The starting design is a 69-residue minibinder that lays its second and third helices against a mostly helical face of a nucleotidyltransferase from Clostridia. All structures and outcomes here are computed predictions, plausible but untested by experiment.

Target sequence: MIKLANKFDNFNKAVKRLNEANIAYKKNRDDDIYQDALIQRFEFTFELAWKTLREFMTDQGYQLEILSPKGVFAFAYQEGIISNETLWLDMLDSRNLTSHDYGHELAQTIADKISNRFCKELSNLAKYIFEKIK

Starting binder: RSFLDLTAEELDRYIAELEADPAAVGRHLRFPDAQVYVRHWEKATDPDRRREIADIHLRNLRDPREYLQ

Predicted complex (target, then binder):
Amino acid sequence: MIKLANKFDNFNKAVKRLNEANIAYKKNRDDDIYQDALIQRFEFTFELAWKTLREFMTDQGYQLEILSPKGVFAFAYQEGIISNETLWLDMLDSRNLTSHDYGHELAQTIADKISNRFCKELSNLAKYIFEKIK
Amino acid sequence: RSFLDLTAEELDRYIAELEADPAAVGRHLRFPDAQVYVRHWEKATDPDRRREIADIHLRNLRDPREYLQ
Repeated sequence: MIKLANKFDNFNKAVKRLNEANIAYKKNRDDDIYQDALIQRFEFTFELAWKTLREFMTDQGYQLEILSPKGVFAFAYQEGIISNETLWLDMLDSRNLTSHDYGHELAQTIADKISNRFCKELSNLAKYIFEKIK
Repeated sequence: RSFLDLTAEELDRYIAELEADPAAVGRHLRFPDAQVYVRHWEKATDPDRRREIADIHLRNLRDPREYLQ
């Protein structure tokens, strides 16, 4: 559907920009602005990710009545759309922690999770959905 | 409160202010995402560094703005 294709296009672009921010983060580890910028990009990309996943499942014929992010991830895992529900829950927790002012140590921990684990998982979902709707 | 909770008008106005003047970082629109750039701005005294901070902030605002209605 046109609605899903537009949401996916925005999500896919956000993943590409997140990966670019990750490259800048890896090159500038001594400069905290790059880690803060990566975290902000992640927050945006994750918001688009779970909403695109929800739209994808609706388009595939799943009857989703009332779903929070946790509900979307549980259902997506049960259906084999994602393989690591715990990682998606960790992304949700990380997004929630960064919605308030955060200290340097927490920022480093979250930025490293984004760089080492979250970017790849978000890219994997984008690839999965693309192959299903192309 | 994230930038995703802002109206398109609020965000467009803030982006235009930042494009015109790096010193506008967080001046007229306060939200958690801007606050991190305010902290970096306040620590920096070098004009080139302040411009860099504003540019990074702008990059993170412009792309998501395109995705809002």

The binder's helix 2 sits over target Ile33, Asp36 and Gln40. Helix 3 runs from target Asp31 past Arg41 to Phe44, which the binder's N-terminal loop also touches. Each step mutates the parent sequence, meaning the best binder so far.

## Step 1: Phe3 to Lys, Ile53 to Leu

Loop residue Phe3 rests on target Phe44, and Ile53 in helix 3 on target Ile33. The mutations yield a binder predicted to grip far less firmly than the parent sequence. No reliable pose emerges. Burying a charge may be costly, but neither mutation is tested alone.

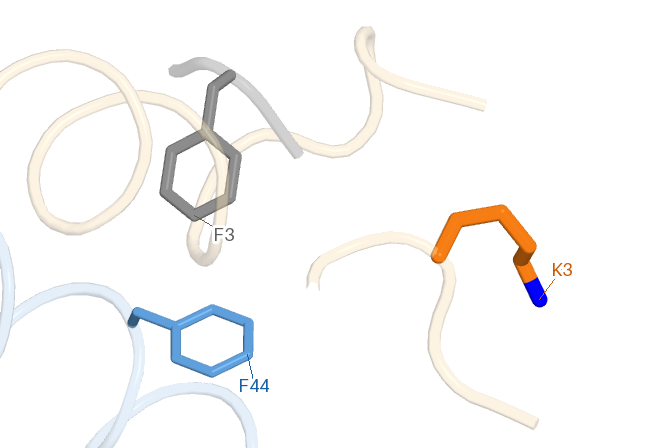
Phe3 to Lys, overlaid on the earlier pose near target Phe44, with the old side chain gray, the new orange and target residues blue. Throughout, dashed lines are the polar contacts of just the one model drawn; the text counts only contacts that most of the models share.

## Step 2: Pro32 to Thr, Pro64 to Ile

Pro32 in helix 2 grazes target Ser99, while Pro64 in helix 3 meets target Phe44. In the model, this variant performs worse than the parent sequence. Thr32 makes no lasting contact. Ile64 still meets Phe44, but binder Phe3 no longer does, suggesting crowding around that ring.

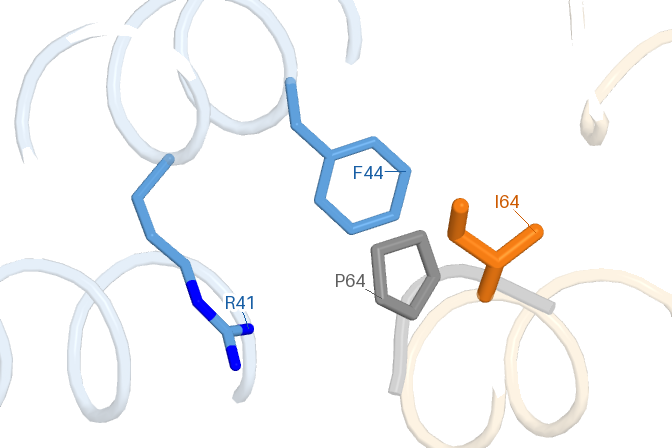
Pro64 to Ile, with target Arg41 and Phe44.

## Step 3: Leu4 to Phe, Glu52 to Met

Loop residue Leu4 lies against target Phe44 and Glu47. Glu52 in helix 3 hydrogen-bonds to target Tyr34, near the like-charged Asp31. Predicted binding deteriorates. The pose shifts, Phe4 meets target Arg17, and Met52 only brushes the surface. Binder Phe3 and Pro64 both lose Phe44, perhaps because the larger ring fits poorly.

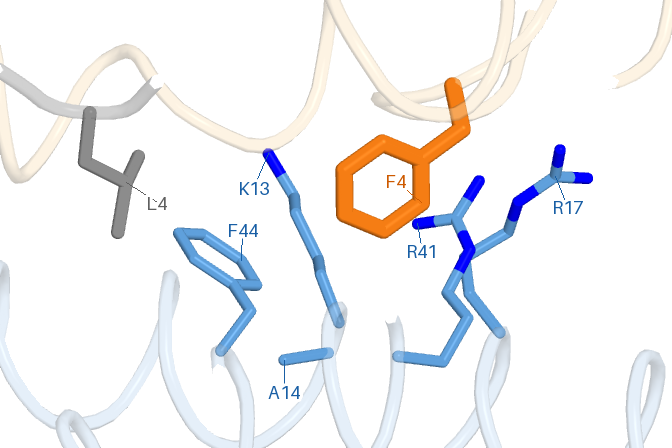
Leu4 to Phe, overlaid on the new pose near target Arg17, Arg41 and Phe44.

## Step 4: Arg13 to Ala

Arg13 in helix 1 has no persistent target contact. With alanine there, the modelled binder appears to bind less tightly. Binder Glu52 gains packing against target Tyr34, but Asn60 loses its hydrogen bond to target Gln40, and Tyr67 leaves target Asn10. The contacts do not explain this indirect effect.

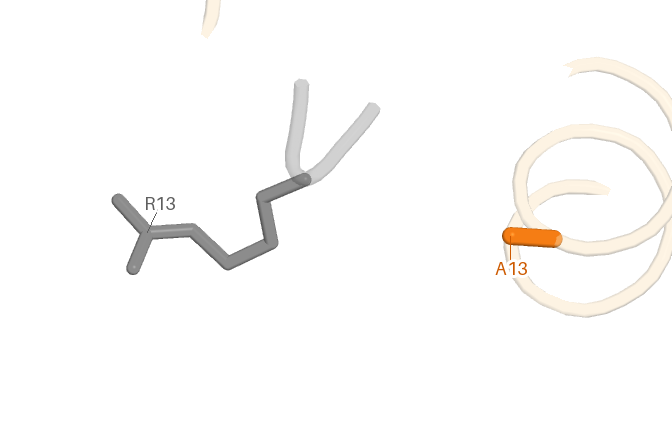
Arg13 to Ala, overlaid on the new pose, with no target residue close enough to draw.

## Step 5: Asp33 to Ile

Consider Asp33 in helix 2, which makes a backbone hydrogen bond to target Gln40 and sits near the like-charged Glu43. Isoleucine greatly hurts predicted binding, leaving no dependable pose. Removing charge repulsion is evidently not enough; this polar site may reject a wholly hydrophobic side chain.

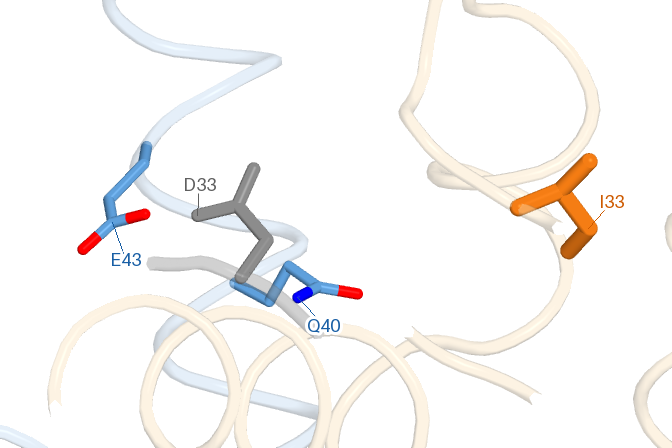
Asp33 to Ile, overlaid on the earlier pose near target Gln40 and Glu43.

## Step 6: Arg49 to Asn

Arg49 in helix 3 forms a salt bridge with target Asp31. With asparagine in place, the design is expected to bind worse. Short and neutral, Asn49 finds no stable partner, so the lost bridge is the likely cause.

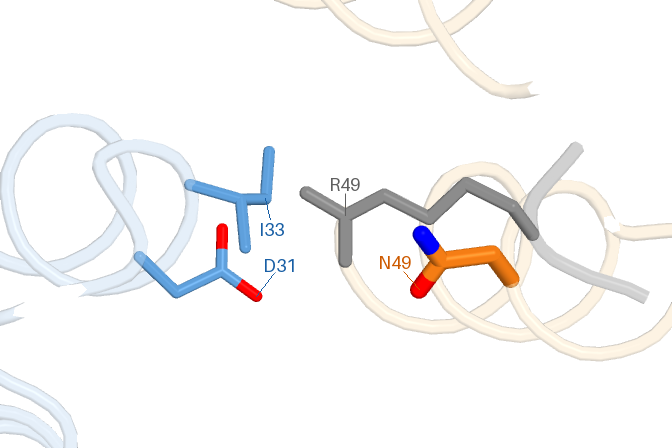
Arg49 to Asn, with target Asp31 and Ile33.

## Step 7: Asp33 to Ser, His40 to Leu

Asp33 sits by target Gln40 and Glu43. Further along helix 2, His40 touches target Asp32 and Ile33 and hydrogen-bonds to Asp36. The pair yields a much weaker predicted grip and no trustworthy pose. Leucine cannot replace histidine's hydrogen bond, though serine may also contribute.

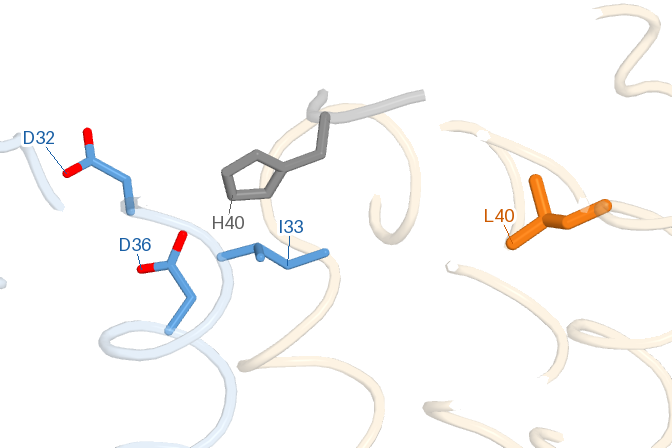
His40 to Leu, overlaid on the earlier pose near target Asp32, Ile33 and Asp36.

## Step 8: Asp33 to Thr, His57 to Asn

Asp33 faces the negative charge of target Glu43, while His57 in helix 3 has no regular target partner. This variant is predicted to perform better and becomes the parent sequence.

Thr33 hydrogen-bonds to Glu43 and nestles against it, Gln40 and Tyr102. Binder Pro32 now settles onto target Ser99, His100 and Tyr102. Threonine plausibly suits this spot by replacing a repelling charge with a hydroxyl donor and a methyl for packing, although Asn57's share cannot be separated.

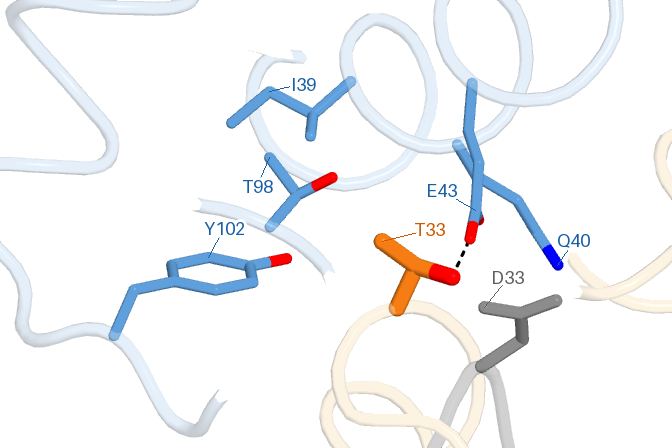
Asp33 to Thr, with target Gln40, Glu43 and Tyr102.

## Step 9: Val38 to Ile, Asn60 to Gln

Val38 in helix 2 makes no sustained contact. Asn60 in helix 3 hydrogen-bonds to target Gln40, Arg41 and the Ala37 backbone. Computed binding deteriorates sharply, with no convincing pose. Glutamine's extra carbon may push the amide out of register, or Ile38 may disturb the binder itself.

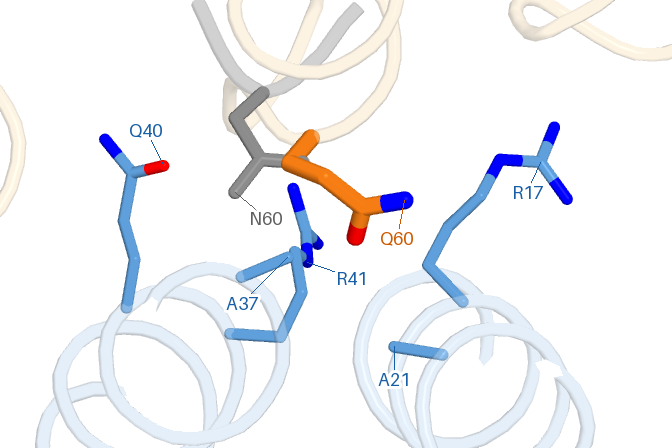
Asn60 to Gln, with target Ala37, Gln40 and Arg41.

## Step 10: Leu4 to Gln, Glu66 to Ala

Leu4 now touches target Phe44, Glu47 and Leu48, while Glu66 in helix 3 skims target Asn10. With both mutations, the modelled binder appears to bind far less tightly. Its placement is uncertain, possibly because a polar amide covers the hydrophobic patch poorly.

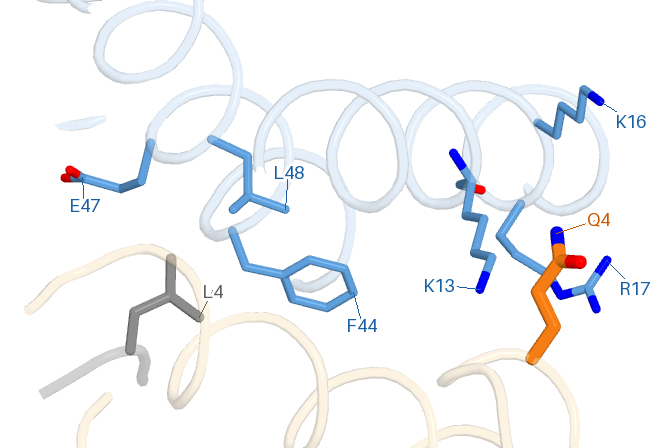
Leu4 to Gln, overlaid on the earlier pose near target Phe44, Glu47 and Leu48.

## Step 11: Val36 to Phe, Ile53 to Leu

Take Val36 in helix 2, which rests on target Asp36, and Ile53, now only brushing target Ile33. Mutating both badly hurts predicted binding. Phe36 reaches target Asp36 and Tyr102, and Leu53 meets Ile33. However, binder Pro32, Thr33 and Tyr37 lose packing against target His100, Tyr102 and Gln40, respectively. The bulky ring may wedge its neighbours away.

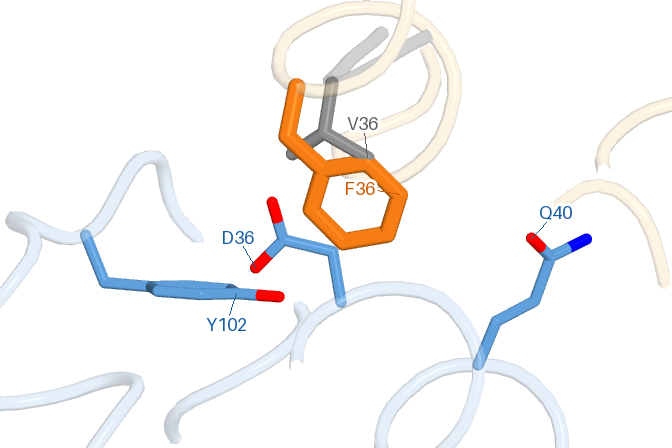
Val36 to Phe, with target Asp36, Gln40 and Tyr102.

## Step 12: Ala34 to Ile, His40 to Arg

Ala34 in helix 2 grazes target Gln40, and His40 hydrogen-bonds to target Asp36. The mutations yield a binder expected to grip far less firmly, with no settled pose. Although arginine complements the nearby acids in charge, either larger side chain may fail to fit.

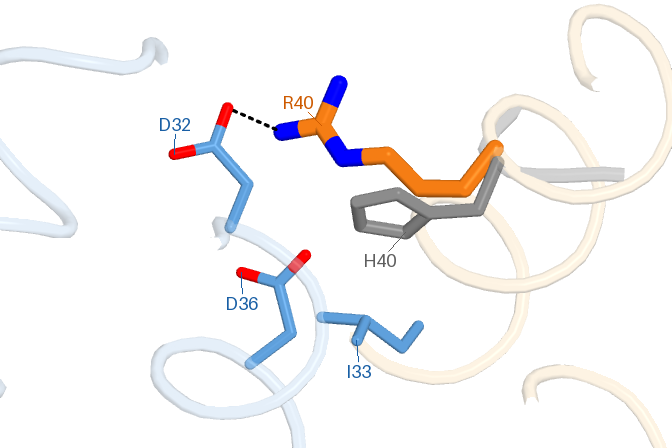
His40 to Arg, with target Asp32, Ile33 and Asp36.

## Step 13: His40 to Arg, Asn60 to Asp

His40 hydrogen-bonds to target Asp36, and Asn60 to target Ala37, Gln40 and Arg41. In the model, this variant performs far worse and cannot be placed reliably. Aspartate's side chain cannot donate a hydrogen bond, which may compound the loss of histidine.

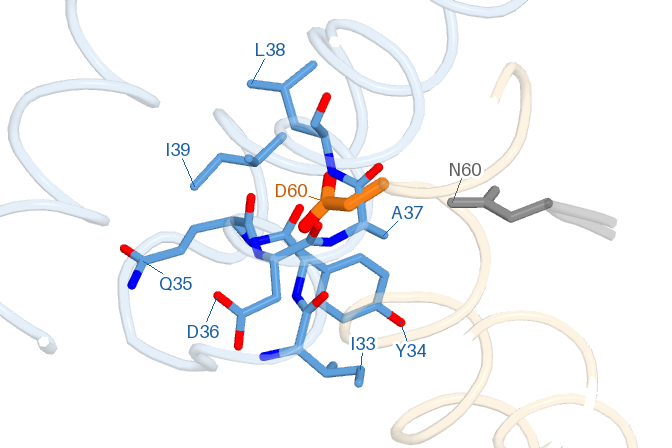
Asn60 to Asp, overlaid on the earlier pose near target Ile33 through Ile39.

## Step 14: Arg49 to Glu, Asp63 to Ser

In helix 3, Arg49 forms a salt bridge with target Asp31, as Asp63 does with target Arg17 and Arg41. Predicted binding deteriorates steeply, and no clear pose remains. Reversing one charge and removing the other probably breaks both attachments.

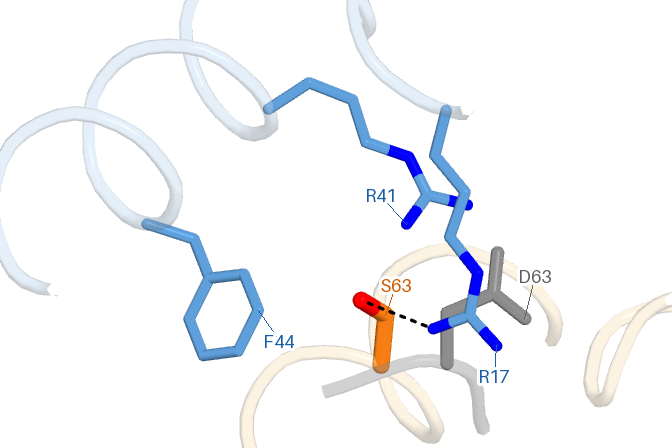
Asp63 to Ser, with target Arg17, Arg41 and Phe44.

## Step 15: Pro64 to Ala

Pro64 leans on target Phe44 from within helix 3. With alanine, the modelled binder appears to bind more tightly, and the mutation joins the parent sequence.

Ala64 keeps that contact, and binder Glu66 gains a salt bridge to target Lys13. Binder Asp63 shifts its packing from target Arg17 to Arg41, while binder Arg59 loses its backbone hydrogen bond to Arg41. Alanine restores the backbone NH that proline lacks, so it may relax the helix without the bulk of the isoleucine in step 2.

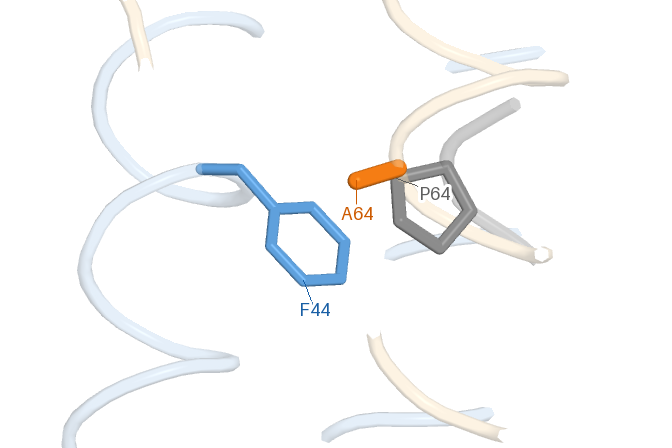
Pro64 to Ala, with target Phe44.

## Step 16: Phe3 to Lys, Tyr37 to Ser

Phe3 touches target Phe44. Tyr37 in helix 2 covers target Ile33 and Gln40, hydrogen-bonding to the latter. Together, these mutations severely hurt computed binding. Lys3 still reaches Phe44, but Ser37 scarcely meets target Asp36 and Gln40, and binder Thr33 loses its hydrogen bond to Glu43. Removing the tyrosine ring probably leaves a gap, though lysine may share the blame.

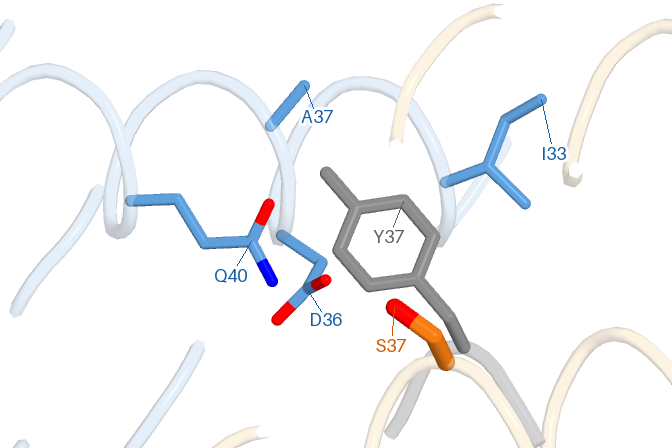
Tyr37 to Ser, with target Ile33, Asp36, Ala37 and Gln40.

## Step 17: Asn60 to Met, Asp63 to Glu

Asn60 hydrogen-bonds to target Ala37, Gln40 and Arg41, while Asp63 pairs with target Arg17 and Arg41. With both mutations in place, the design is expected to bind better, and it becomes the parent sequence.

Met60 lies across target Ala37, Gln40, Arg41 and Phe44. Glu63 keeps the salt bridges and presses against Arg17. Even polar side chains offer carbon surfaces, and flexible methionine may bury enough of them to outweigh the lost hydrogen bonds. Glutamate's longer reach could also contribute.

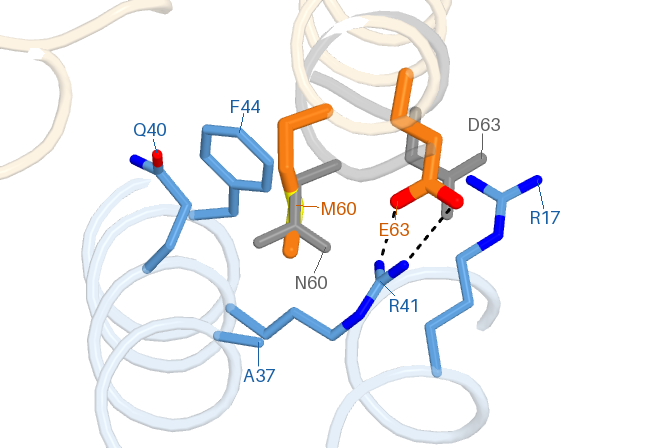
Asn60 to Met and Asp63 to Glu, with target Arg17, Ala37, Gln40, Arg41 and Phe44.

## Step 18: Phe3 to Ile

Phe3 now contacts target Gln40 and Phe44. Isoleucine yields a binder predicted to grip about as firmly, so the parent sequence stays. Ile3 keeps only Phe44, which binder Ala64 loses. Binder Thr33 regains target Gln40 and Tyr102, and binder Arg1 adds a backbone hydrogen bond to target Arg95. An aromatic ring seems unnecessary here.

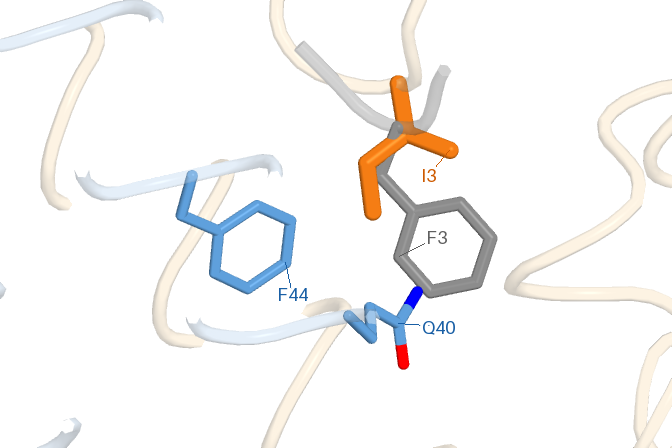
Phe3 to Ile, with target Gln40 and Phe44.

## What this target wants

The best design carries Asp33 to Thr, His57 to Asn, Asn60 to Met, Asp63 to Glu and Pro64 to Ala. It is predicted to bind far better than the start, with a confidently modelled interface.

Final binder: RSFLDLTAEELDRYIAELEADPAAVGRHLRFPTAQVYVRHWEKATDPDRRREIADINLRMLREAREYLQ

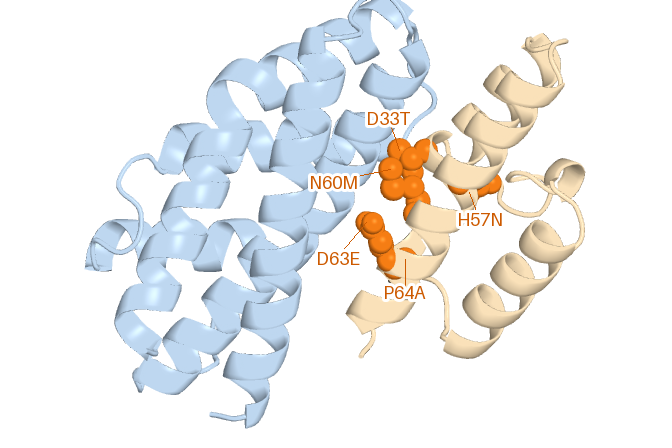
The final complex, with the target pale blue, the binder pale orange and the mutated side chains as orange spheres.

The predictions favor hydrophobic cover around target Phe44: phenylalanine or isoleucine at binder position 3, leucine at 4, methionine at 60 and a small alanine at 64, alongside the unmutated Tyr67. They also favor complementary charges, with binder Arg49 facing target Asp31 and an acid at 63 facing target Arg17 and Arg41.

Along binder helix 2, they favor threonine at 33 to hydrogen-bond with target Glu43, compact valine at 36, tyrosine at 37 for target Ile33 and Gln40, and histidine at 40 for target Asp36.

In the binder, they argue against isoleucine at 33 and against losing Arg49 or even Arg13, which lies off the interface. Less certainly, because these mutations come in pairs, they discourage polar residues at 3 and 4, extra bulk at 4, 34, 36 and 64, glutamine or aspartate at 60, and replacing Tyr37 or His40.